The target is a DUF1878 domain-containing protein from Bacilli, possibly a single domain of it.

Target sequence: MLRLKSEELITLLYHLSIMRKPFKKGIKKKHSKAEVKDFVATYQSILDKLEEVDQEAELHEINLENDEIELLRSFLPWYIGELEAEINEEQQQGLDILKTINHMLLIPA

The site is mostly helical, taking in residues from E7 to R20, Q44 to E52 and Q93 to I97, along with loop residues Q55, E56, E90 and Q91. The binder is a nanobody, numbered sequentially rather than by an antibody scheme.

Starting nanobody: QVQLVESGGGLVQPGGSLRLSCAASGIGIFIIFMGWYRQAPGKQRELVARSSYSGRTKYADSVKGRFTISRDNDKSTVYLQMNSLKPEDTAVYYCNIQYYDISEAKYFSSWGQGTQVTVSS

Structure prediction before any mutation:
């Protein structure tokens, strides 16, 4: 179970939303058509779960399946690395938030 | 700075229809959620309908089947088609957005000024 504050939720949702097309393009280079379909569905399921939350709550509990957790564990370290190459001072808080979320995913349920 | 422009309210007879619009404008923002809340006199503000960036929708039970939310991401505009209106739908309807300010890397919520909907014979 992933527990996110509203700011963490919105930050993750923003980055996953803008990266949906680049993600699909990247996995097409290395995977079969059937595997790509499964990865895209997993990615979309994560987006759907993040969008279903009660927006008035301060703390959001997101129940991710094992394949969704593994997708995020693969995606976030790579993405954080890409962002570090392009950081400016005002975007450091967003990057720190992604690092915090990545750390949460390393902790067993 | 985010600006919200609401339109489409008014007076209609029971069984009538209205279409609300809310256009959001601002530089360097990503609008994640757009929706409508309503508040009748003496009552708390309640969610009517909400749309996510990807098109996922949520409706209050009292409006399901009668109201339809839609969103045009290119125009940053949300619409509420209200059919089969009842006197109980009489309220001030408020547009709400939740967005990410890209340069500040921060989340914000913003509200419209409200538009009156009155359903009365």
């Amino acid at each position: 179970m992933l527990r996110l504050k509203s700011e963490e939720l919105i930050t993750l949702l923003y980055h996953l939303s803008i990266m949906r097309k680049p993600f699909k393009k990247g996995i097409k280079k290395k995977h079969s058509k059937a595997e790509v379909k499964d990865f895209v569905a997993t990615y979309q399921s994560i987006l759907d779960k993040l969008e279903e939350v009660d927006q008035e709550a301060e703390l959001h509990e997101i129940n991710l399946e094992n394949d969704e957790i593994e997708l995020l564990r693969s995606f976030l370290p790579w993405y954080i690395g890409e962002l570090e190459a392009e950081i400016n001072e005002e975007q450091q808080q967003g990057l720190d938030i992604l690092k915090t979320i990545n750390h949460m995913l390393l902790i067993p349920a | 700075q985010v600006q919200l422009v609401e339109s489409g309210g008014g007076l209609v007879q029971p069984g009538g229809s209205l279409r609300l619009s809310c256009a959001a404008s601002g530089i360097g923002i990503f609008i994640i959620f757009m929706g409508w809340y309503r508040q009748a006199p003496g009552k708390q503000r309640e969610l009517v309908a909400r749309s996510s960036y990807s098109g996922r929708t949520k409706y209050a039970d009292s409006v399901k089947g009668r109201f339809t939310i839609s969103r045009d991401n290119d125009k940053s505009t949300v619409y509420l088609q209200m059919n089969s209106l009842k006197p109980e739908d009489t309220a001030v309807y408020y547009c709400n957005i939740q967005y990410y300010d890209i340069s500040e890397a921060k989340y914000f919520s913003s509200w419209g000024q409200g538009t009156q909907v009155t359903v009365s014979s």

All structures and binding effects here are computed predictions, not measurements. Replacements always belong to the binder.

## Round 1: positions 32 and 101

What do I32L in CDR1 and D101E in CDR3 do together? They are predicted to improve binding, and both are kept. Leucine meets target I10 and L13 as isoleucine did, while position 101 makes no lasting contact either way. The pose shifts: binder Y53 reaches target S17 and binder Y100 hydrogen-bonds to target T11, although other contacts lapse, including binder R50's bonds to the target backbone. Neither replacement can be credited alone.

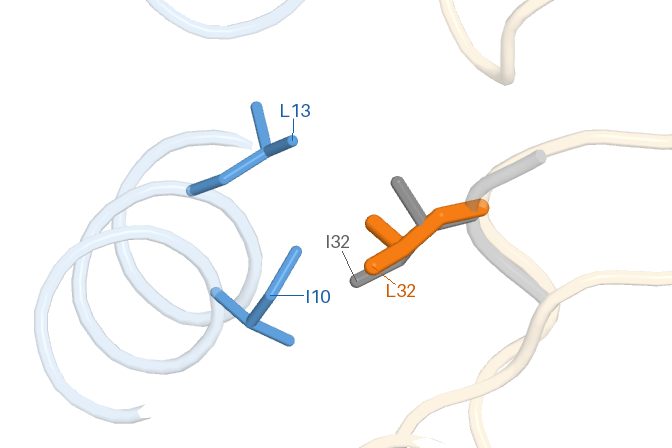
I32L beside target I10 and L13, with the old side chain gray, the new one orange and target residues blue. Only one of the repeated predictions is pictured each time, with dashes for its possible hydrogen bonds; the text counts only contacts that most of the models share.

## Round 2: positions 98 and 104

How does the design respond to Q98K and E104Q, both in CDR3? Computed binding goes up, and both carry forward. Lysine rests against target Q55, which glutamine only grazed, while position 104 still just brushes target Q93. Binder F33 regains target L13. The pair makes the binder more positive, which may suit this acidic site.

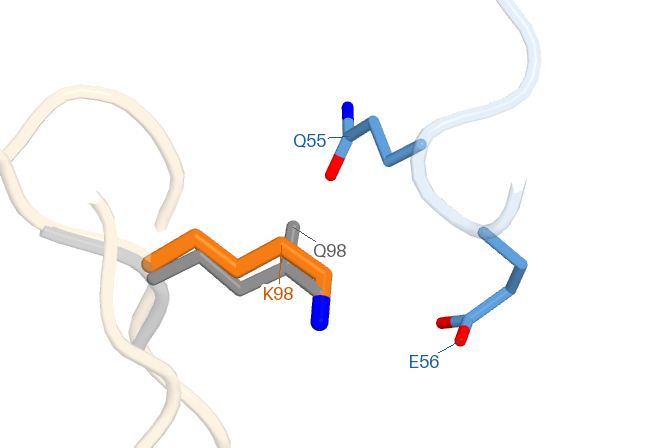
Q98K with target Q55 and E56.

## Round 3: position 107

What happens with Y107F in CDR3? Predicted affinity decreases sharply, so tyrosine stays. Phenylalanine still touches target I10 and Q55 but lacks the hydroxyl for a hydrogen bond to Q55. Binder F33 also loses target L13, and binder I102 loses target E90, so the cost may extend beyond that bond.

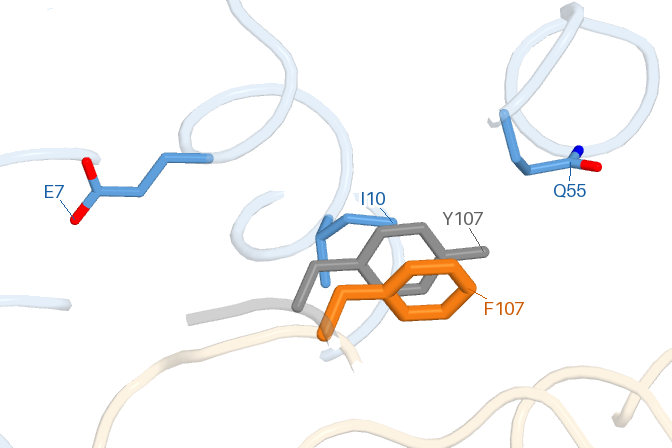
Y107F with target E7, I10 and Q55.

## Round 4: position 56

Does R56S in CDR2 change the picture? It ranks about the same and is not adopted. Arginine's salt bridges to target D48 and E52 give way to serine hydrogen bonds with D48 and E51, and the backbone of binder S54 bonds to target R20. These gains may offset the loss.

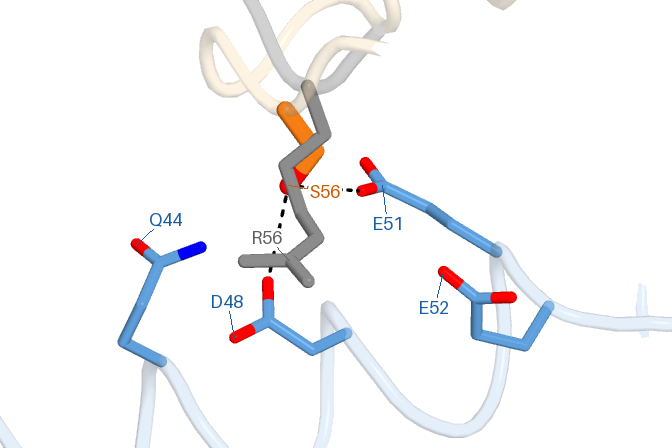
R56S with target Q44, D48, E51 and E52.

## Round 5: position 106

What follows from K106N in CDR3? The design ranks lower, and lysine remains. Lysine lies against target E7, whereas the shorter, neutral asparagine finds no stable partner. Binder I102 also leaves target E90. Lost reach or lost charge could contribute.

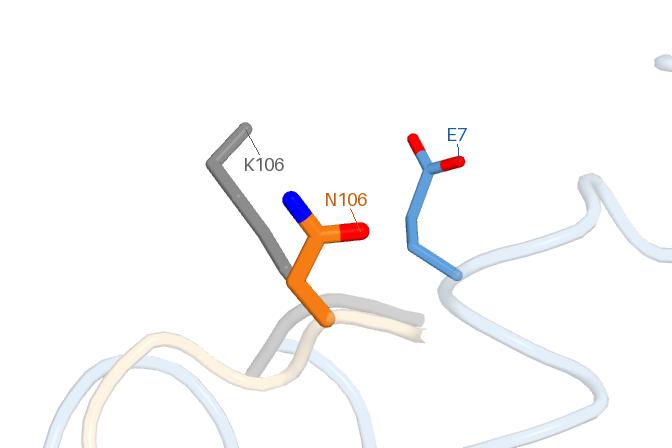
K106N with target E7.

## Round 6: positions 33 and 98

How do F33Y in CDR1 and K98D fare? The pair is computed to be unfavorable and is dropped. Tyrosine hydrogen-bonds to the backbone of target E51 and keeps Q55, but gives up phenylalanine's contact with L13. Aspartate scarcely reaches target Q55, although binder R50 now bonds to it. Lost hydrophobic contact or added negative charge might be responsible.

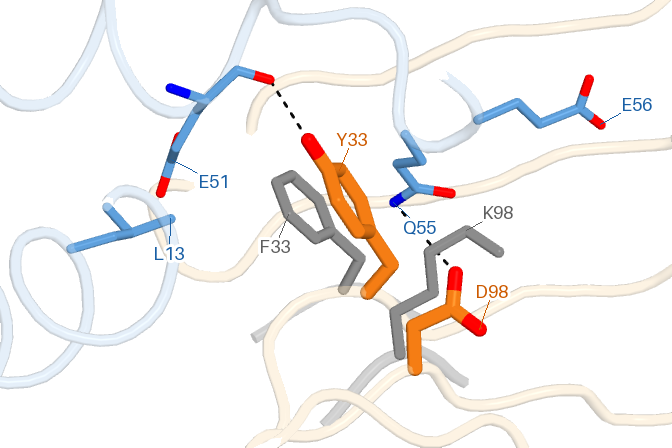
F33Y and K98D with target L13, E51, Q55 and E56.

## Round 7: position 103

What is the effect of S103D in CDR3? It is predicted to impair binding, so serine stays. Serine only skims target E90 and Q93, while aspartate presses a negative charge against E90, making repulsion a likely cause. Neighboring binder I102 trades target E90 for Q91.

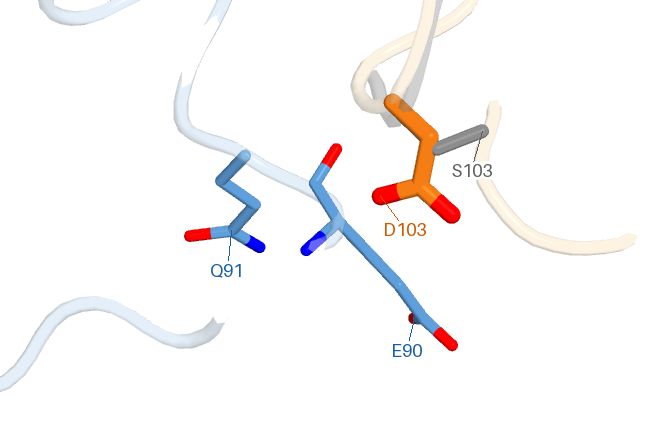
S103D with target E90 and Q91.

## Round 8: position 56

Does reversing the charge with R56D matter? Computed binding is essentially unchanged, and arginine is retained. The salt bridges to target D48 and E52 vanish, and aspartate only grazes E51. Binder F33 and K98 also lose target L13 and Q55, respectively. Together with R56S, this suggests the bridges contribute little overall, perhaps because water competes for the charges.

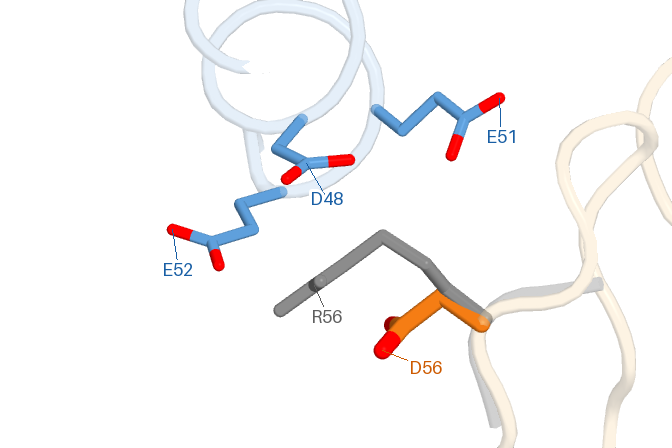
R56D with target D48, E51 and E52.

## Round 9: position 100

Where does Y100F in CDR3 lead? The design ranks far lower and is set aside. Tyrosine nestles among target I10, T11 and Y14 and hydrogen-bonds to T11. With phenylalanine, the complex cannot be modelled reliably, so the new contacts are unknown. The hydroxyl plausibly helps anchor the loop.

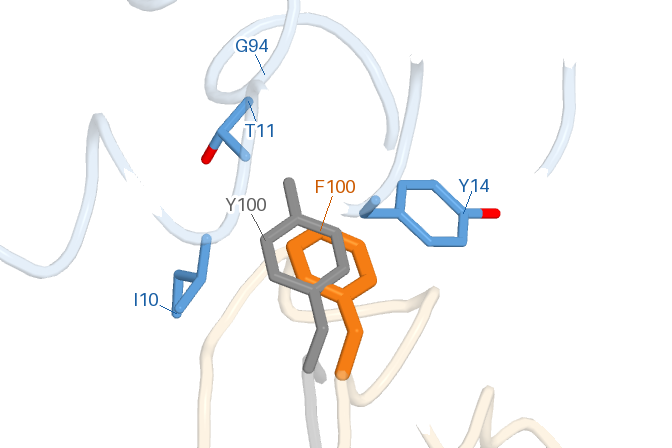
Y100F, in an uncertain pose, with target I10, T11, Y14 and G94.

## Round 10: positions 102 and 106

What comes of pairing I102P and K106R in CDR3? Predicted affinity decreases, and neither is kept. Proline retains isoleucine's contact with target Y14 but not E90. Arginine preserves lysine's charge yet fails to hold target E7. Either loss could matter, as could proline's restriction of the backbone.

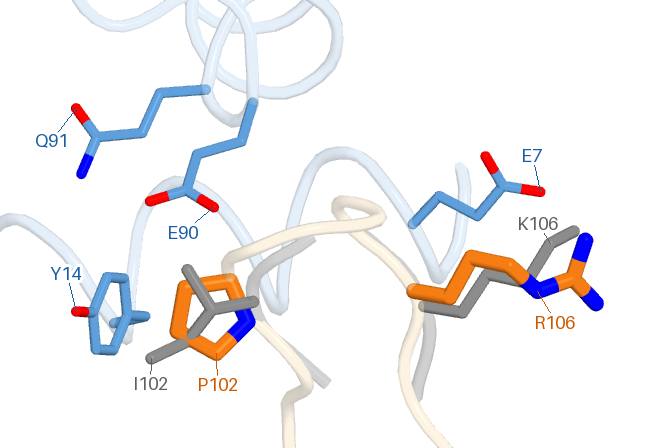
I102P and K106R with target E7, Y14, E90 and Q91.

## Round 11: position 50

How about R50L in CDR2? It is computed to be roughly neutral and is not taken up. Arginine by now only brushes target E51 and Q55, and leucine just brushes Q55, so there seems little to lose. Binder R56 gains contact with target E51.

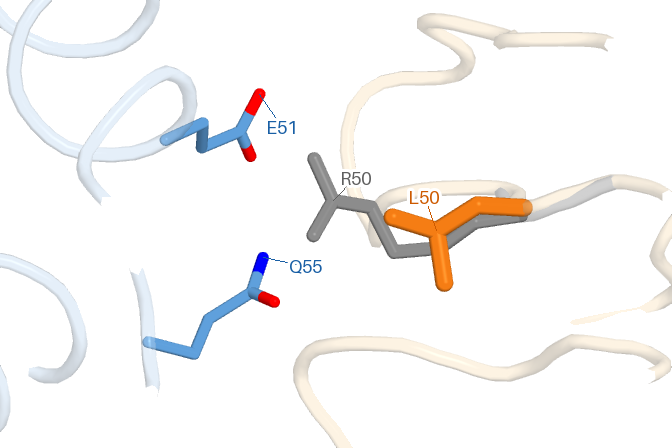
R50L with target E51 and Q55.

## Round 12: position 102

What does the larger side chain of I102F bring? Computed binding goes down, so isoleucine stays. The pose shifts, and phenylalanine meets target E7 and I10 instead of Y14 and E90. Binder F30 moves from target S17 and I18 to I10 and L13, while binder L32 loses L13. The ring may be too bulky for the original arrangement.

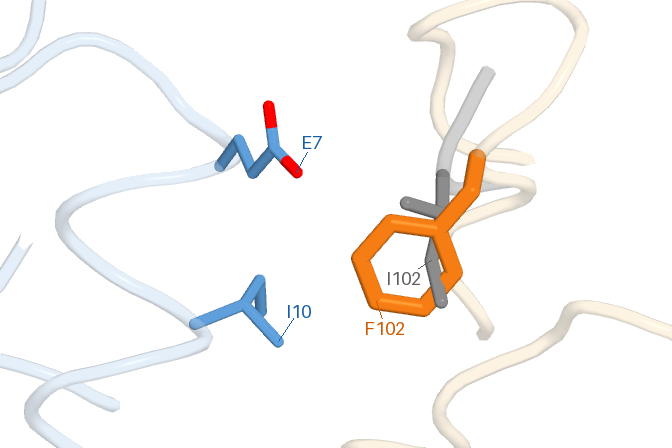
I102F with target E7 and I10, the old binder laid onto the new pose.

## Round 13: position 107

And how does Y107L compare with the best design so far? Predicted affinity increases greatly, and leucine is adopted. It lies against target I10 and Q55 without tyrosine's hydrogen bond, while binder K98 releases Q55. That bond is therefore not essential. Phenylalanine touched the same residues, so contacts alone do not explain the difference; a smaller, branched side chain may fit better.

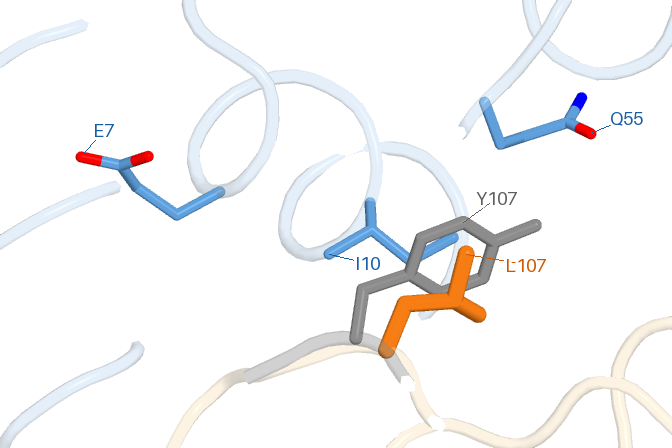
Y107L with target E7, I10 and Q55.

## Round 14: positions 56 and 105

What results from R56H with A105T in CDR3? The combination is computed to be strongly unfavorable and is discarded. Histidine touches target D48 without arginine's salt bridges. Threonine adds a hydrogen bond to alanine's contact with target Q93, but the binder's Y100 bond to T11, F33 contact with L13 and L107 contact with Q55 disappear. Position 56 tolerated other replacements, so suspicion falls on threonine's bulk, though it is not tested alone.

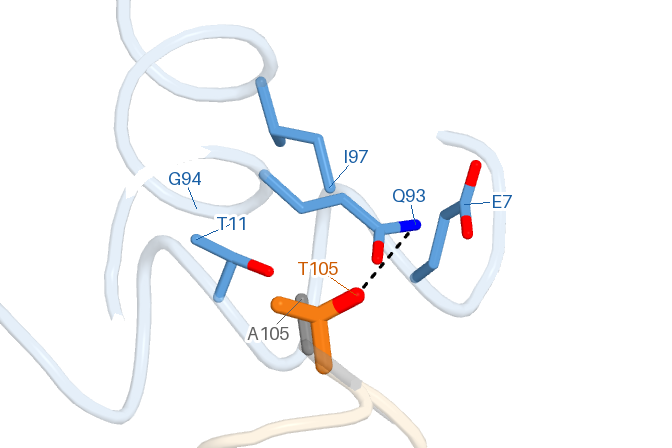
A105T with target E7, T11, Q93, G94 and I97.

## Round 15: position 107

What does the similarly sized but polar L107N do? It is predicted to impair binding, so leucine remains. Asparagine keeps target I10 and hydrogen-bonds to S6 but loses Q55, and binder F33 loses target L13. Size alone seems insufficient: leucine's nonpolar surface probably matters too.

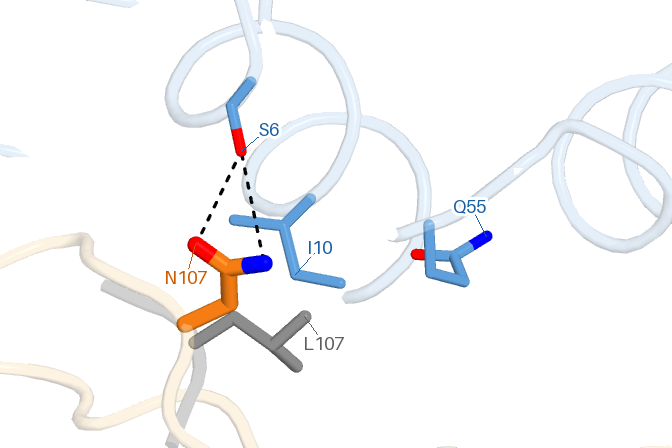
L107N with target S6, I10 and Q55.

## Round 16: positions 102 and 103

How do I102E and S103I perform together? They rank lower and are not retained. Glutamate hydrogen-bonds to target Y14 and Q91, but brings its charge near E90, which isoleucine simply rested against. The new I103 contacts E90 more fully than serine did. Repulsion may outweigh the new bonds, although the replacements cannot be separated.

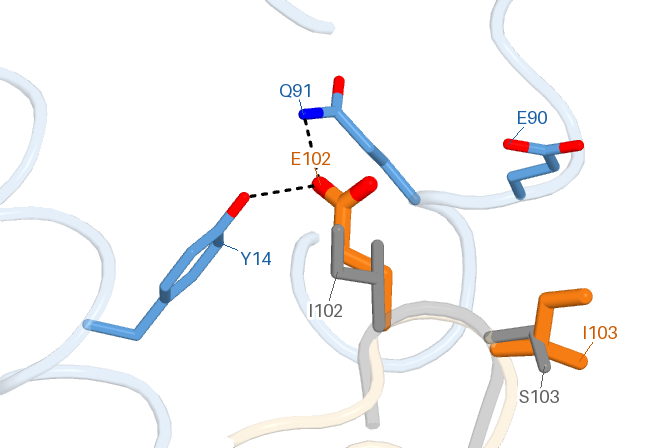
I102E and S103I with target Y14, E90 and Q91.

## What the predictions favor

The overall best design comes from round 13 and carries I32L, Q98K, D101E, E104Q and Y107L. It ranks far higher than the start, with a confidently modelled interface.

Final nanobody: QVQLVESGGGLVQPGGSLRLSCAASGIGIFILFMGWYRQAPGKQRELVARSSYSGRTKYADSVKGRFTISRDNDKSTVYLQMNSLKPEDTAVYYCNIKYYEISQAKLFSSWGQGTQVTVSS

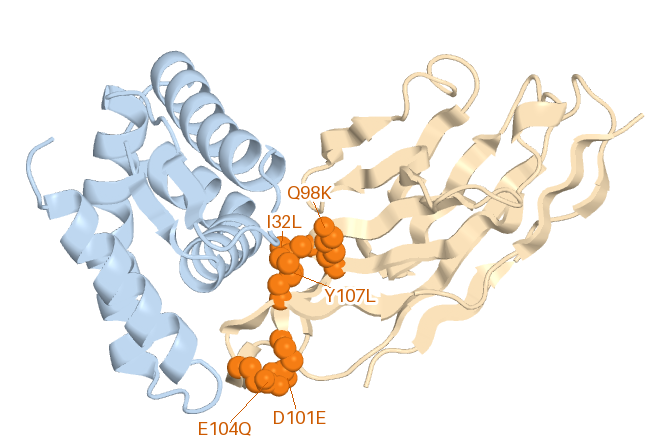
The final complex, with the target pale blue, the binder pale orange and side chains that differ from the start as orange spheres.

The predictions favor nonpolar cover for target I10, L13, Y14 and I18, supplied by binder F30, L32, F33, I102 and L107. Binder position 100 wants tyrosine, with its bond to target T11. Position 107 does best with leucine, and 102 with isoleucine. Lysine at 106 and small residues at 103 and 105 are the safer choices. Binder S52 and S54 hydrogen-bond to target E51 but are untested, while positions 50 and 56 appear tolerant.

The predictions argue against phenylalanine at binder positions 100, 102 or 107, negative charge beside target E90, and new hydrogen bonds gained at the expense of the existing hydrophobic fit.